# Antibody swaps against a LytR/CpsA/Psr C-terminal domain

The target is a LytR/CpsA/Psr regulator C-terminal domain-containing protein from Litorihabitans aurantiacus, possibly just one domain of it. The binder is an antibody Fv with a heavy and a light chain.

Target sequence: MRVLNGASVQGLAGRVGEVVSGDGWTTVVPGNYTSPQPQVSTIFYNNEDLLDEAQALGALLGIEPITELADVPTITVVLRPDFQE

Starting design: VH: QVQLPESGPRLVKPSETLSLTCSVSGESISKSFIGITWIRQHPGKGLEWIGNIYIYGKTNYSPSLKTRLTISIDTSKNQFYLRLNSATAADTAVYYCARLRWVRVRGIFYRSNDNVWGQGTTVTVSS VL: DIVMTQSPLSLPVTPGEPASISCRSSQSLLHIFGVSFLDWYLQKPGQSPQLLIYLASNRASGVPDRFSGSGSGTYFTLKISRVEAEDVGVYYCMQSFFYPHTFGQGTKVEIK

Co-folded model of the target and the binder:
């Protein structure tokens, strides 16, 4: 999965990636997010087989919108300024 | 049938800690709950969101209460807790807990407060 | 914080007639794909709040079809097609798009 920092908070994606890895998720890649949309933190997944995992991730991180988007390469967490650690 | 009775002291002295419990009956929180939300209602006033907690422990707090507020979970006791330090008369209210659930609209999942709420517990903070 | 403004704040009704309540947010509640993070609650006298409408227009389980929600972005409406005596209470809109989640002031609906 990817965790993308769109919140202008230094090191946020790395720290969130550690939280996710600590809950037993593997292959977590932190990165930066520069698009203005979505305006709130959102989890994207690319097929229905990943829905349960995306929902568990939402409950772990307290991220409400969970959206199917075929164009994401893997489960993708976009962190925005609304996110509270 | 799921129920969320709130409990705790009805009277709290100023500067003391307000402590409430949301007890879950009818199902295990480890199996089917996403989390809960704490909401309060001051005498004769509207509803105020206080904060929430997800079953894995993630919390979100109202900024006006954040420095005094702790929301927690004990899965083994099937309970959620609210602690509000340094109570003042402005904390006098009815306190509710409400179940969080997933909802789906147009292929997007969101969390919404469920139609399962506690009956509310009245807390008075007075000297 | 997002300010939610309801109108009217008091709504006397005659049973059998329609009722309408509006809610305006100080910022857009619109997420991608046209979904708005706006819920409606009813608090009947002496009871806990109950969810009526979620995400602007979706009726919660067990809510009669005389209740409908509409709107998007910053302006939302709750309609009751024919008010019944059991519909009295205080209606609240709430946004869940930004933390903190915020409620409108409430609209008291009562029989005339």
């Amino acid at each position: 999965m990817r965790v993308l920092n769109g919140a202008s908070v230094q090191g946020l994606a790395g720290r969130v990636g550690e939280v996710v890895s600590g809950d037993g998720w593997t292959t977590v890649v932190p990165g930066n997010y520069t698009s203005p949309q979505p305006q709130v933190s959102t989890i994207f997944y690319n097929n229905e087989d990943l829905l349960d995992e995306a929902q568990a991730l939402g409950a772990l991180l307290g991220i409400e919108p969970i959206t199917e988007l075929a164009d994401v390469p893997t489960i993708t967490v976009v962190l925005r300024p609304d996110f509270q650690e | 049938q799921v129920q969320l009775p709130e409990s705790g002291p009805r009277l709290v002295k100023p500067s003391e800690t307000l402590s409430l419990t949301c007890s879950v009956s009818g199902e295990s929180i480890s199996k089917s709950f996403i989390g809960i939300t704490w909401i309060r209602q001051h005498p004769g006033k509207g509803l105020e969101w206080i904060g929430n907690i997800y079953i894995y422990g993630k919390t979100n707090y109202s900024p006006s209460l954040k420095t005094r507020l702790t929301i927690s979970i004990d899965t083994s006791k099937n309970q959620f807790y609210l602690r509000l330090n340094s109570a003042t008369a402005a904390d006098t209210a009815v306190y509710y807990c409400a179940r969080l659930r997933w909802v789906r609209v147009r292929g997007i999942f969101y969390r919404s407060n469920d139609n399962v709420w506690g009956q509310g517990t009245t807390v008075t903070v007075s000297s | 914080d997002i300010v939610m403004t309801q109108s009217p704040l008091s709504l006397p009704v005659t049973p059998g007639e329609p009722a309408s309540i509006s809610c305006r947010s100080s910022q857009s509640l619109l997420h991608i794909f046209g979904v708005s993070f706006l819920d409606w609650y009813l608090q009947k006298p002496g009871q806990s709040p109950q969810l009526l409408i979620y995400l602007a227009s979706n009726r919660a389980s067990g809510v009669p079809d005389r209740f409908s929600g509409s709107g998007s972005g910053t302006y939302f409406t709750l309609k009751i097609s024919r008010v019944e005596a059991e519909d009295v209470g205080v209606y609240y809109c709430m946004q869940s798009f930004f933390y903190p989640h915020t409620f409108g002031q409430g609209t008291k609906v009562e029989i005339k």

The target site spans helical residues (including L51, Q55, A56, A59, L60 and L61), strand residues (including T42, F44 and I66 to E68) and loops (including Q37 to V40, G62, E64, P65 and D82 to E85). Numbering runs sequentially along each chain, without an antibody numbering scheme. Residues labelled heavy or light belong to the binder, and the others to the target.

All structures, and every verdict on whether a swap helps, hurts or preserves binding, come from computation rather than measurement. Each variant is made from the current lead and compared with it. The first lead is the starting design, which has no reliably predicted binding pose.

## Heavy F109W

Q: What does a larger aromatic ring do at this CDR-H3 position?

A: Heavy F109W is computed to be unfavorable. Neither version settles on the target, so contacts cannot explain the decline.

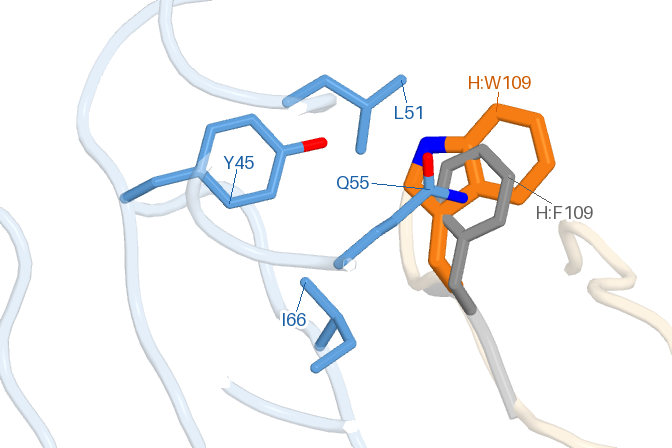
Heavy F109W with target Y45, L51, Q55 and I66; in the close-ups the old side chain is gray, the new one orange and the target's residues blue. Each close-up shows one of several predicted models, with close polar atoms joined by dashes; a bond that most other predictions lack is treated as absent in the text.

## Heavy K58D

Q: How does a charge reversal in CDR-H2 fare?

A: Heavy K58D underperforms in silico. The target is acidic overall and might disfavor another carboxylate, but without a trustworthy pose that is conjecture.

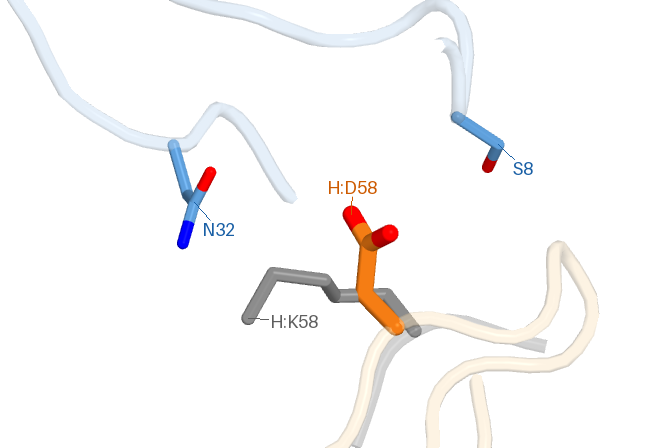
Heavy K58D with target S8 and N32, the old binder overlaid on the new pose.

## Heavy R111Y

Q: What follows when a CDR-H3 arginine becomes tyrosine?

A: Heavy R111Y is predicted to weaken binding. A flexible cation gives way to a bulky neutral ring, and the binder's placement stays uncertain.

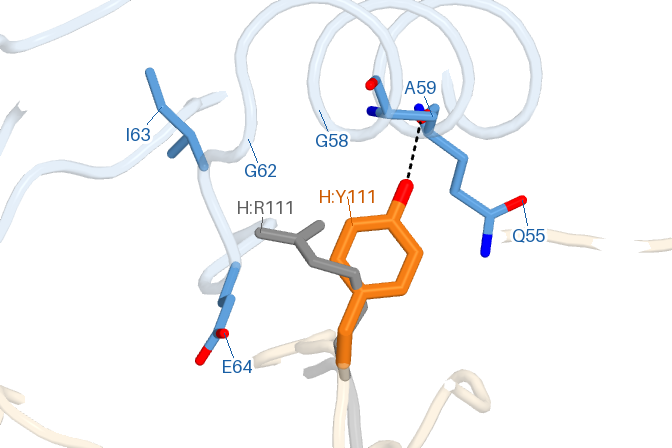
Heavy R111Y with target Q55, A59, G62 and E64.

## Heavy I34L

Q: Does moving a methyl branch in CDR-H1 matter?

A: Heavy I34L is computed to be about neutral. Size and hydrophobicity are conserved, the pose remains unresolved, and the starting design stays the lead.

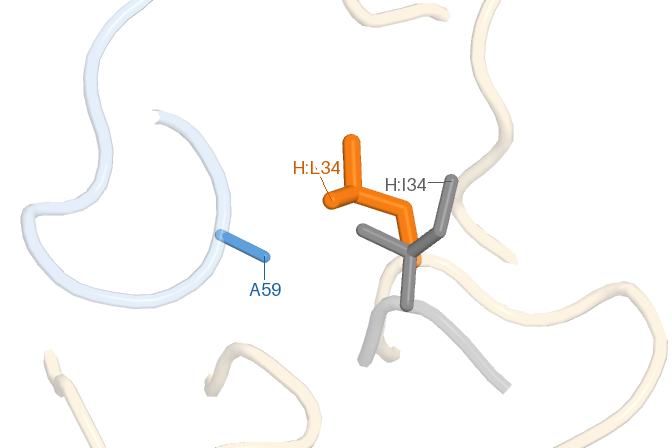
Heavy I34L with target A59.

## Heavy Y54G

Q: What happens when a CDR-H2 tyrosine is cut back to glycine?

A: The computed effect of heavy Y54G is unfavorable. Glycine removes the ring and hydroxyl and can loosen a loop, though no dependable pose shows which matters.

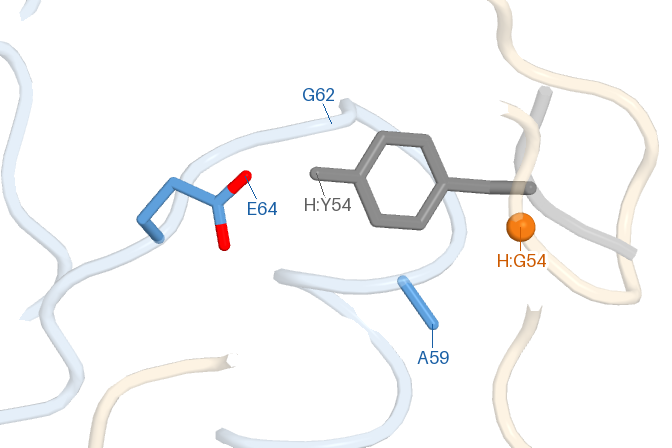
Heavy Y54G with target A59, G62 and E64.

## Heavy R104D

Q: How is a positive-to-negative swap in CDR-H3 received?

A: In silico, heavy R104D underperforms the current lead. Repulsion from the acidic target is plausible, but neither version docks clearly enough to show it.

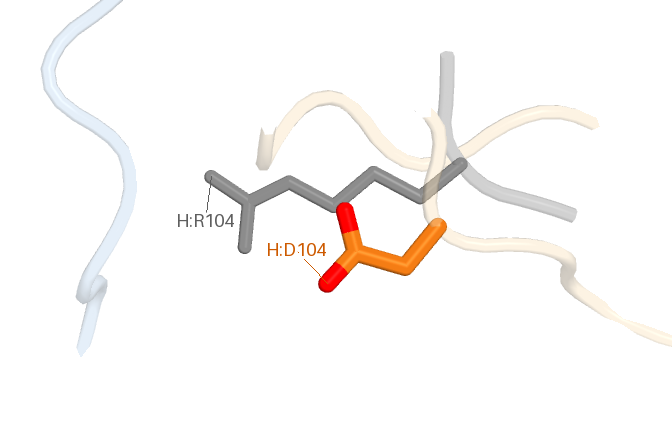
Heavy R104D, the old binder overlaid on the new pose, with no target residue close enough to draw.

## Light H31M

Q: What does methionine do in place of a CDR-L1 histidine?

A: Weaker binding is predicted for light H31M. A polar ring becomes a flexible nonpolar chain, but the poses are too uncertain to supply a reason.

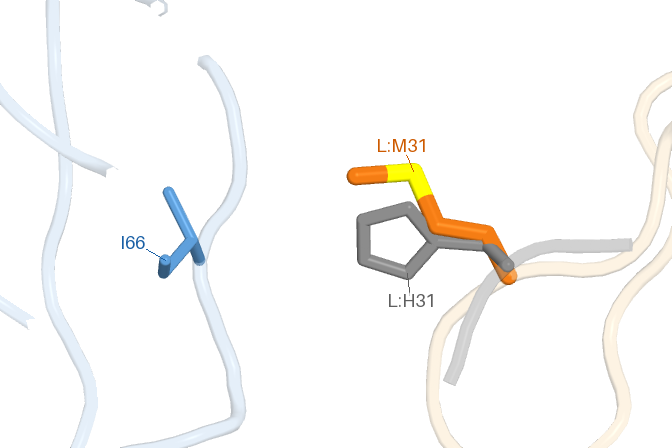
Light H31M with target I66, the old binder overlaid on the new pose.

## Heavy R111L

Q: How does leucine compare with arginine at this CDR-H3 position?

A: Heavy R111L outperforms the starting design in silico by a wide margin and becomes the current lead. A well-defined pose appears, with heavy L111 resting against target E64. Tyrosine also removes the charge yet fares worse, so neutrality alone is not the explanation. A compact aliphatic side chain probably fits here where longer ones do not.

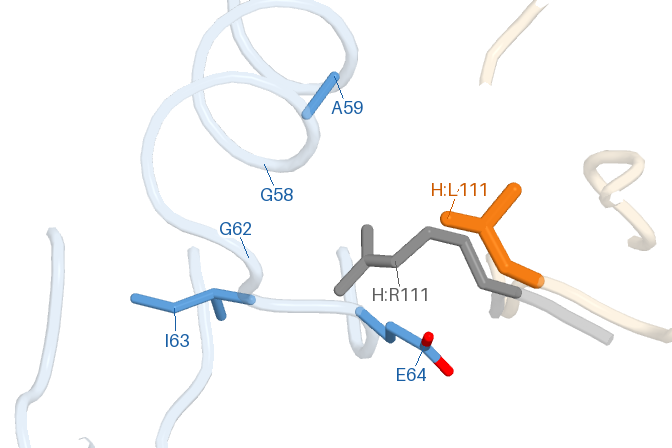
Heavy R111L with target A59, G62, I63 and E64.

## Heavy Y54I

Q: Can isoleucine stand in for this CDR-H2 tyrosine?

A: Heavy Y54I is predicted to weaken binding sharply. The tyrosine lies against target A59, G62 and E64 and hydrogen-bonds to E64; with isoleucine, the pose is no longer reliable. A flat ring with a polar tip seems suited to covering small residues while reaching a carboxylate. Neither isoleucine nor the earlier glycine offers that combination.

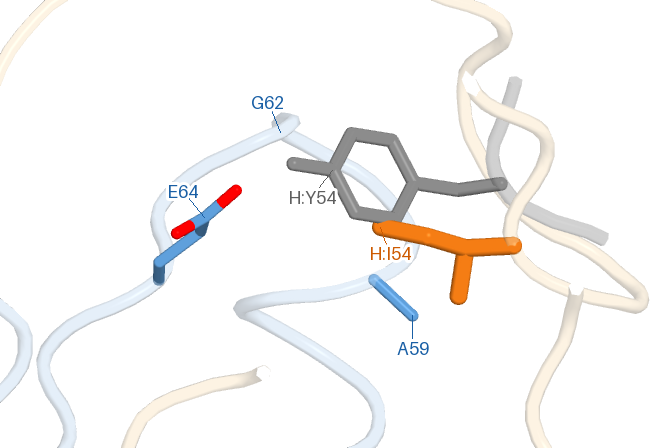
Heavy Y54I with target A59, G62 and E64.

## Heavy W102N

Q: What comes of trading a CDR-H3 tryptophan for asparagine?

A: Heavy W102N is computed to be highly unfavorable. The tryptophan contacts both helical Q55 and strand residue I66 on the target, while the variant has no settled pose. A small amide presumably cannot bridge the two as the broad indole does.

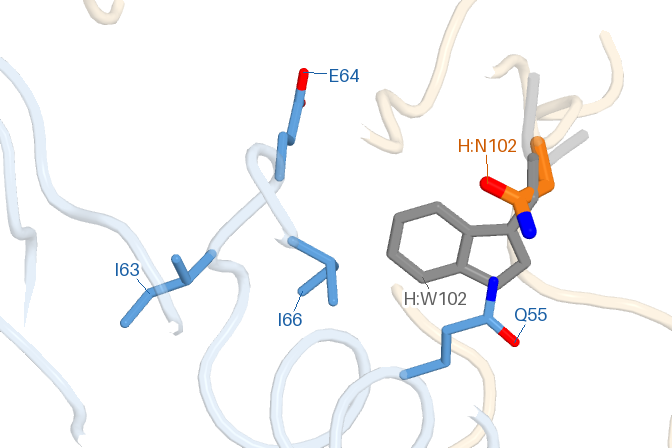
Heavy W102N with target Q55, I63, E64 and I66.

## Heavy G107K

Q: What is the effect of turning a CDR-H3 glycine into lysine?

A: Heavy G107K is predicted to strengthen binding, and the lead now carries it along with heavy R111L. The backbone hydrogen bond to the backbone of target E68 persists, and the new side chain leans on E68 too. That added contact seems to outweigh a lost hydrogen bond between the light L30 backbone and target Q39. Opposite charges may help, although no salt bridge from this lysine is modelled.

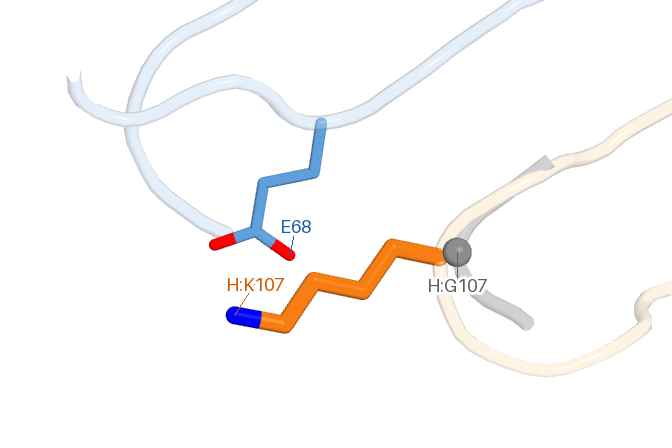
Heavy G107K with target E68.

## Heavy Y56N

Q: How does asparagine fare in place of this CDR-H2 tyrosine?

A: Heavy Y56N underperforms badly in silico. The tyrosine covers target A59 and L60, whereas asparagine only hydrogen-bonds to the A59 backbone. Heavy K58 gains contact with G62 but loses its bond to the Q84 backbone. Heavy Y54 stops pressing on E64, and light H31 leaves P65. The ring probably both covers a nonpolar patch and helps seat the rest of the interface.

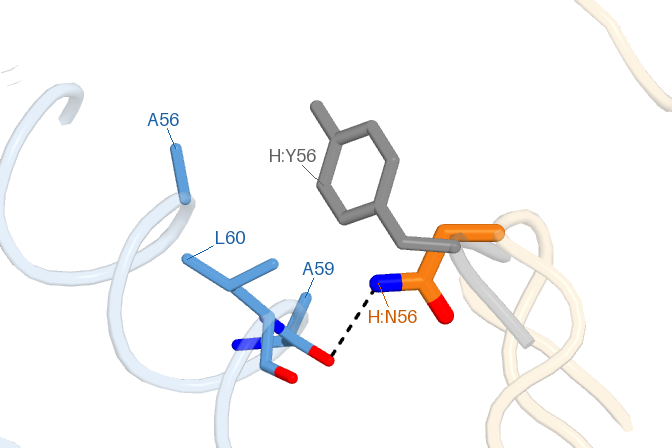
Heavy Y56N with target A56, A59 and L60.

## Heavy N60R

Q: What does a longer, charged side chain do at this CDR-H2 position?

A: Heavy N60R is computed to be favorable and joins the current lead. Asparagine only grazes target G62, while arginine hydrogen-bonds to its backbone, probably thanks to its greater reach. Heavy Y56 also gains contact with A56, and heavy K58 bonds to the E85 backbone. These gains apparently outweigh the loss of light F98's contact with V40 and light Y99's hydrogen bond to E64.

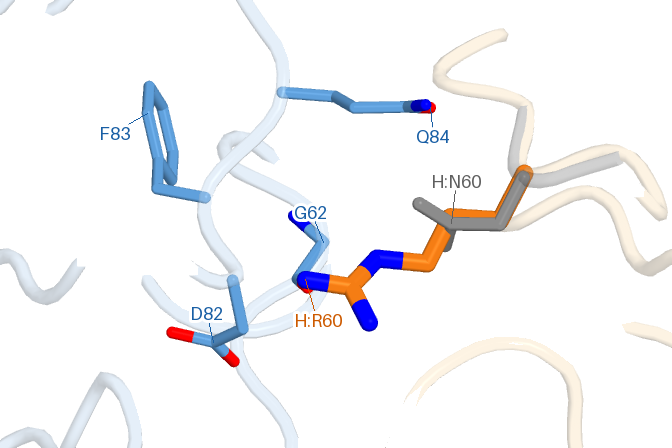
Heavy N60R with target G62, D82, F83 and Q84.

## Heavy F33K

Q: What happens when a CDR-H1 phenylalanine becomes lysine?

A: Predicted binding weakens with heavy F33K. Neither side chain touches the target consistently. Elsewhere, heavy L111 gains a backbone-to-backbone hydrogen bond with E64, and light F98 and light Y99 regain V40 and E64, respectively. The contacts therefore do not explain the decline; the phenylalanine may support the antibody's own loops.

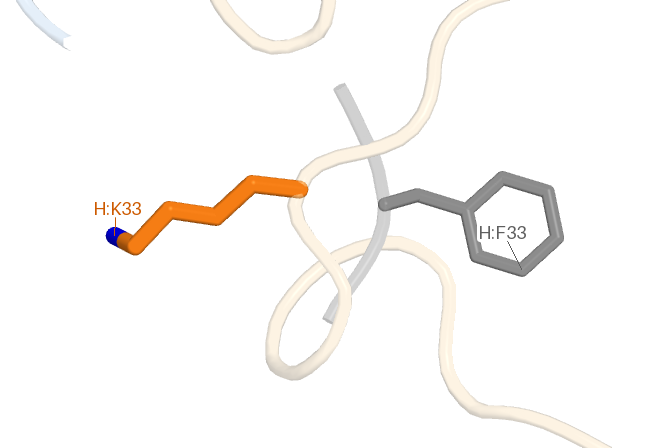
Heavy F33K, with no target residue close enough to draw.

## Heavy Y56W

Q: How does tryptophan compare with tyrosine at this CDR-H2 position?

A: Heavy Y56W is predicted to weaken binding greatly. Tryptophan touches target A59 and hydrogen-bonds to its backbone, but gives up the tyrosine's contacts with A56 and L60. Heavy N52 loses its hydrogen bond to E64, and heavy Y54 its packing there. Light L30, H31 and F98 pick up Q39, P38 and V40, respectively, without making up the difference. Since asparagine also loses L60 and disturbs heavy Y54, the position seems to need tyrosine's particular size and shape.

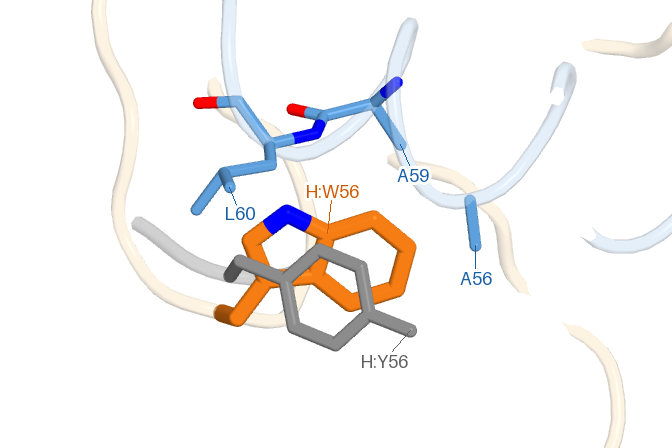
Heavy Y56W with target A56, A59 and L60.

## Heavy F109S

Q: What does a small polar residue do in place of this CDR-H3 phenylalanine?

A: Heavy F109S leaves predicted binding about the same, so the lead is unchanged. Serine gives up packing against target L51 and I66, but hydrogen-bonds to Q55 and keeps the backbone-to-backbone bond with I66. Heavy R104 gains a salt bridge to E68 and light F98 contacts V40, while heavy Y56 loses A56 and light I32 loses P38. These changes appear to cancel.

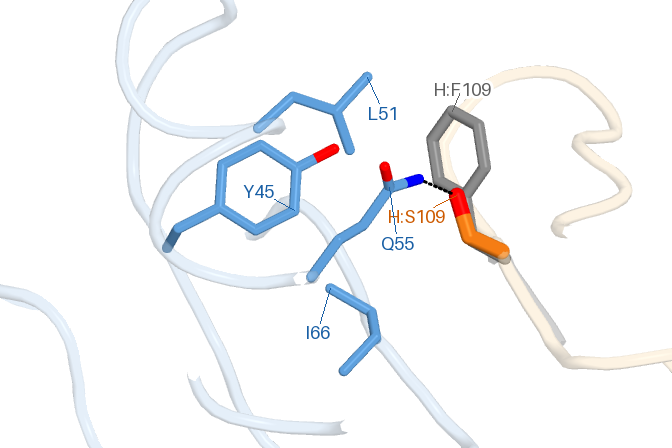
Heavy F109S with target Y45, L51, Q55 and I66.

## Heavy F109M

Q: What about a flexible nonpolar side chain at the same position?

A: Heavy F109M performs on par with the current lead in silico and is not kept. Methionine touches target L51 and Q55 instead of L51 and I66, and heavy R104 again pairs with E68. The backbone bond to I66 survives with phenylalanine, serine and methionine, suggesting it matters more than the side chain. Tolerance may have a size limit, given tryptophan's earlier result, though that design has no reliable pose.

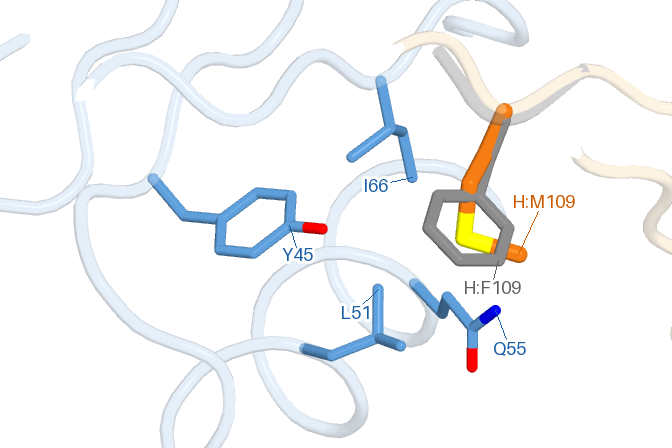
Heavy F109M with target Y45, L51, Q55 and I66.

## Heavy Y110F

Q: What is the effect of removing this CDR-H3 tyrosine's hydroxyl?

A: Heavy Y110F is computed to be roughly neutral, and the lead keeps tyrosine. The hydrogen bond to target E64 disappears, but the ring still sits against E64 and P65. That bond seems dispensable, perhaps because heavy N52 and heavy Y54 also bond to E64.

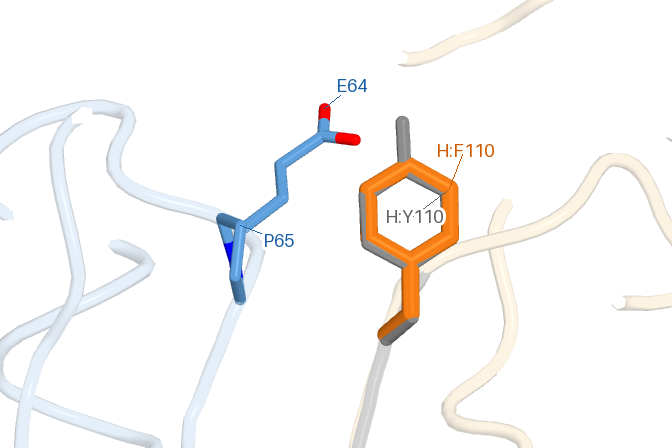
Heavy Y110F with target E64 and P65.

## The best design

The best design carries heavy R111L, G107K and N60R. It far outperforms the start in silico and has a confidently predicted interface.

Final sequence: VH: QVQLPESGPRLVKPSETLSLTCSVSGESISKSFIGITWIRQHPGKGLEWIGNIYIYGKTRYSPSLKTRLTISIDTSKNQFYLRLNSATAADTAVYYCARLRWVRVRKIFYLSNDNVWGQGTTVTVSS VL: DIVMTQSPLSLPVTPGEPASISCRSSQSLLHIFGVSFLDWYLQKPGQSPQLLIYLASNRASGVPDRFSGSGSGTYFTLKISRVEAEDVGVYYCMQSFFYPHTFGQGTKVEIK

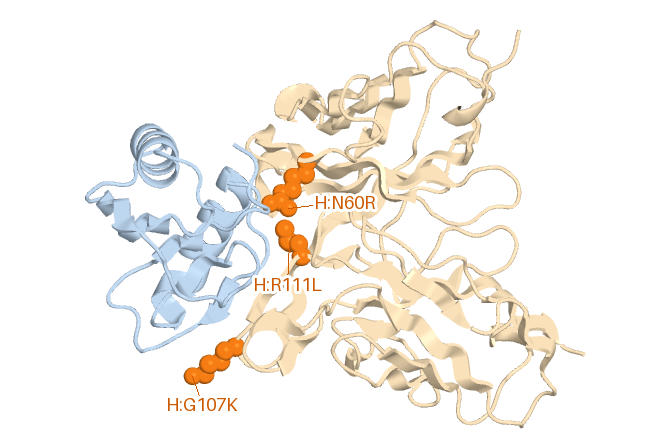
The whole final complex, with the target pale blue, the binder pale orange and the side chains that differ from the start as orange spheres.

## What this target wants from a binder

The predictions favor an interface centered on target E64, with CDR-H2 on the neighboring helix and CDR-H3 along the I66 to E68 strand. Near E64, they favor a compact aliphatic residue at heavy 111 and tyrosine at heavy 54. On the helix, they favor tyrosine at heavy 56 over A56, A59 and L60, and a broad ring at heavy 102 reaching from Q55 to I66.

Long basic side chains are favored at heavy 107, beside E68, and heavy 60, bonding to the G62 backbone. Heavy 109 keeps its backbone bond to I66 with phenylalanine, methionine or serine, and heavy 110 accepts tyrosine or phenylalanine. The light chain adds mostly nonpolar contacts: light H31 and F37 on P65, light I32 and F33 on T67, and light F97 on V40. Their side-chain needs remain largely untested.

The predictions argue most strongly against the replacements tried at heavy Y54, Y56 and W102. They also disfavor lysine at heavy 33 and, with less structural support, aspartate at heavy 58 or 104, tryptophan at heavy 109, tyrosine at heavy 111 and methionine at light 31.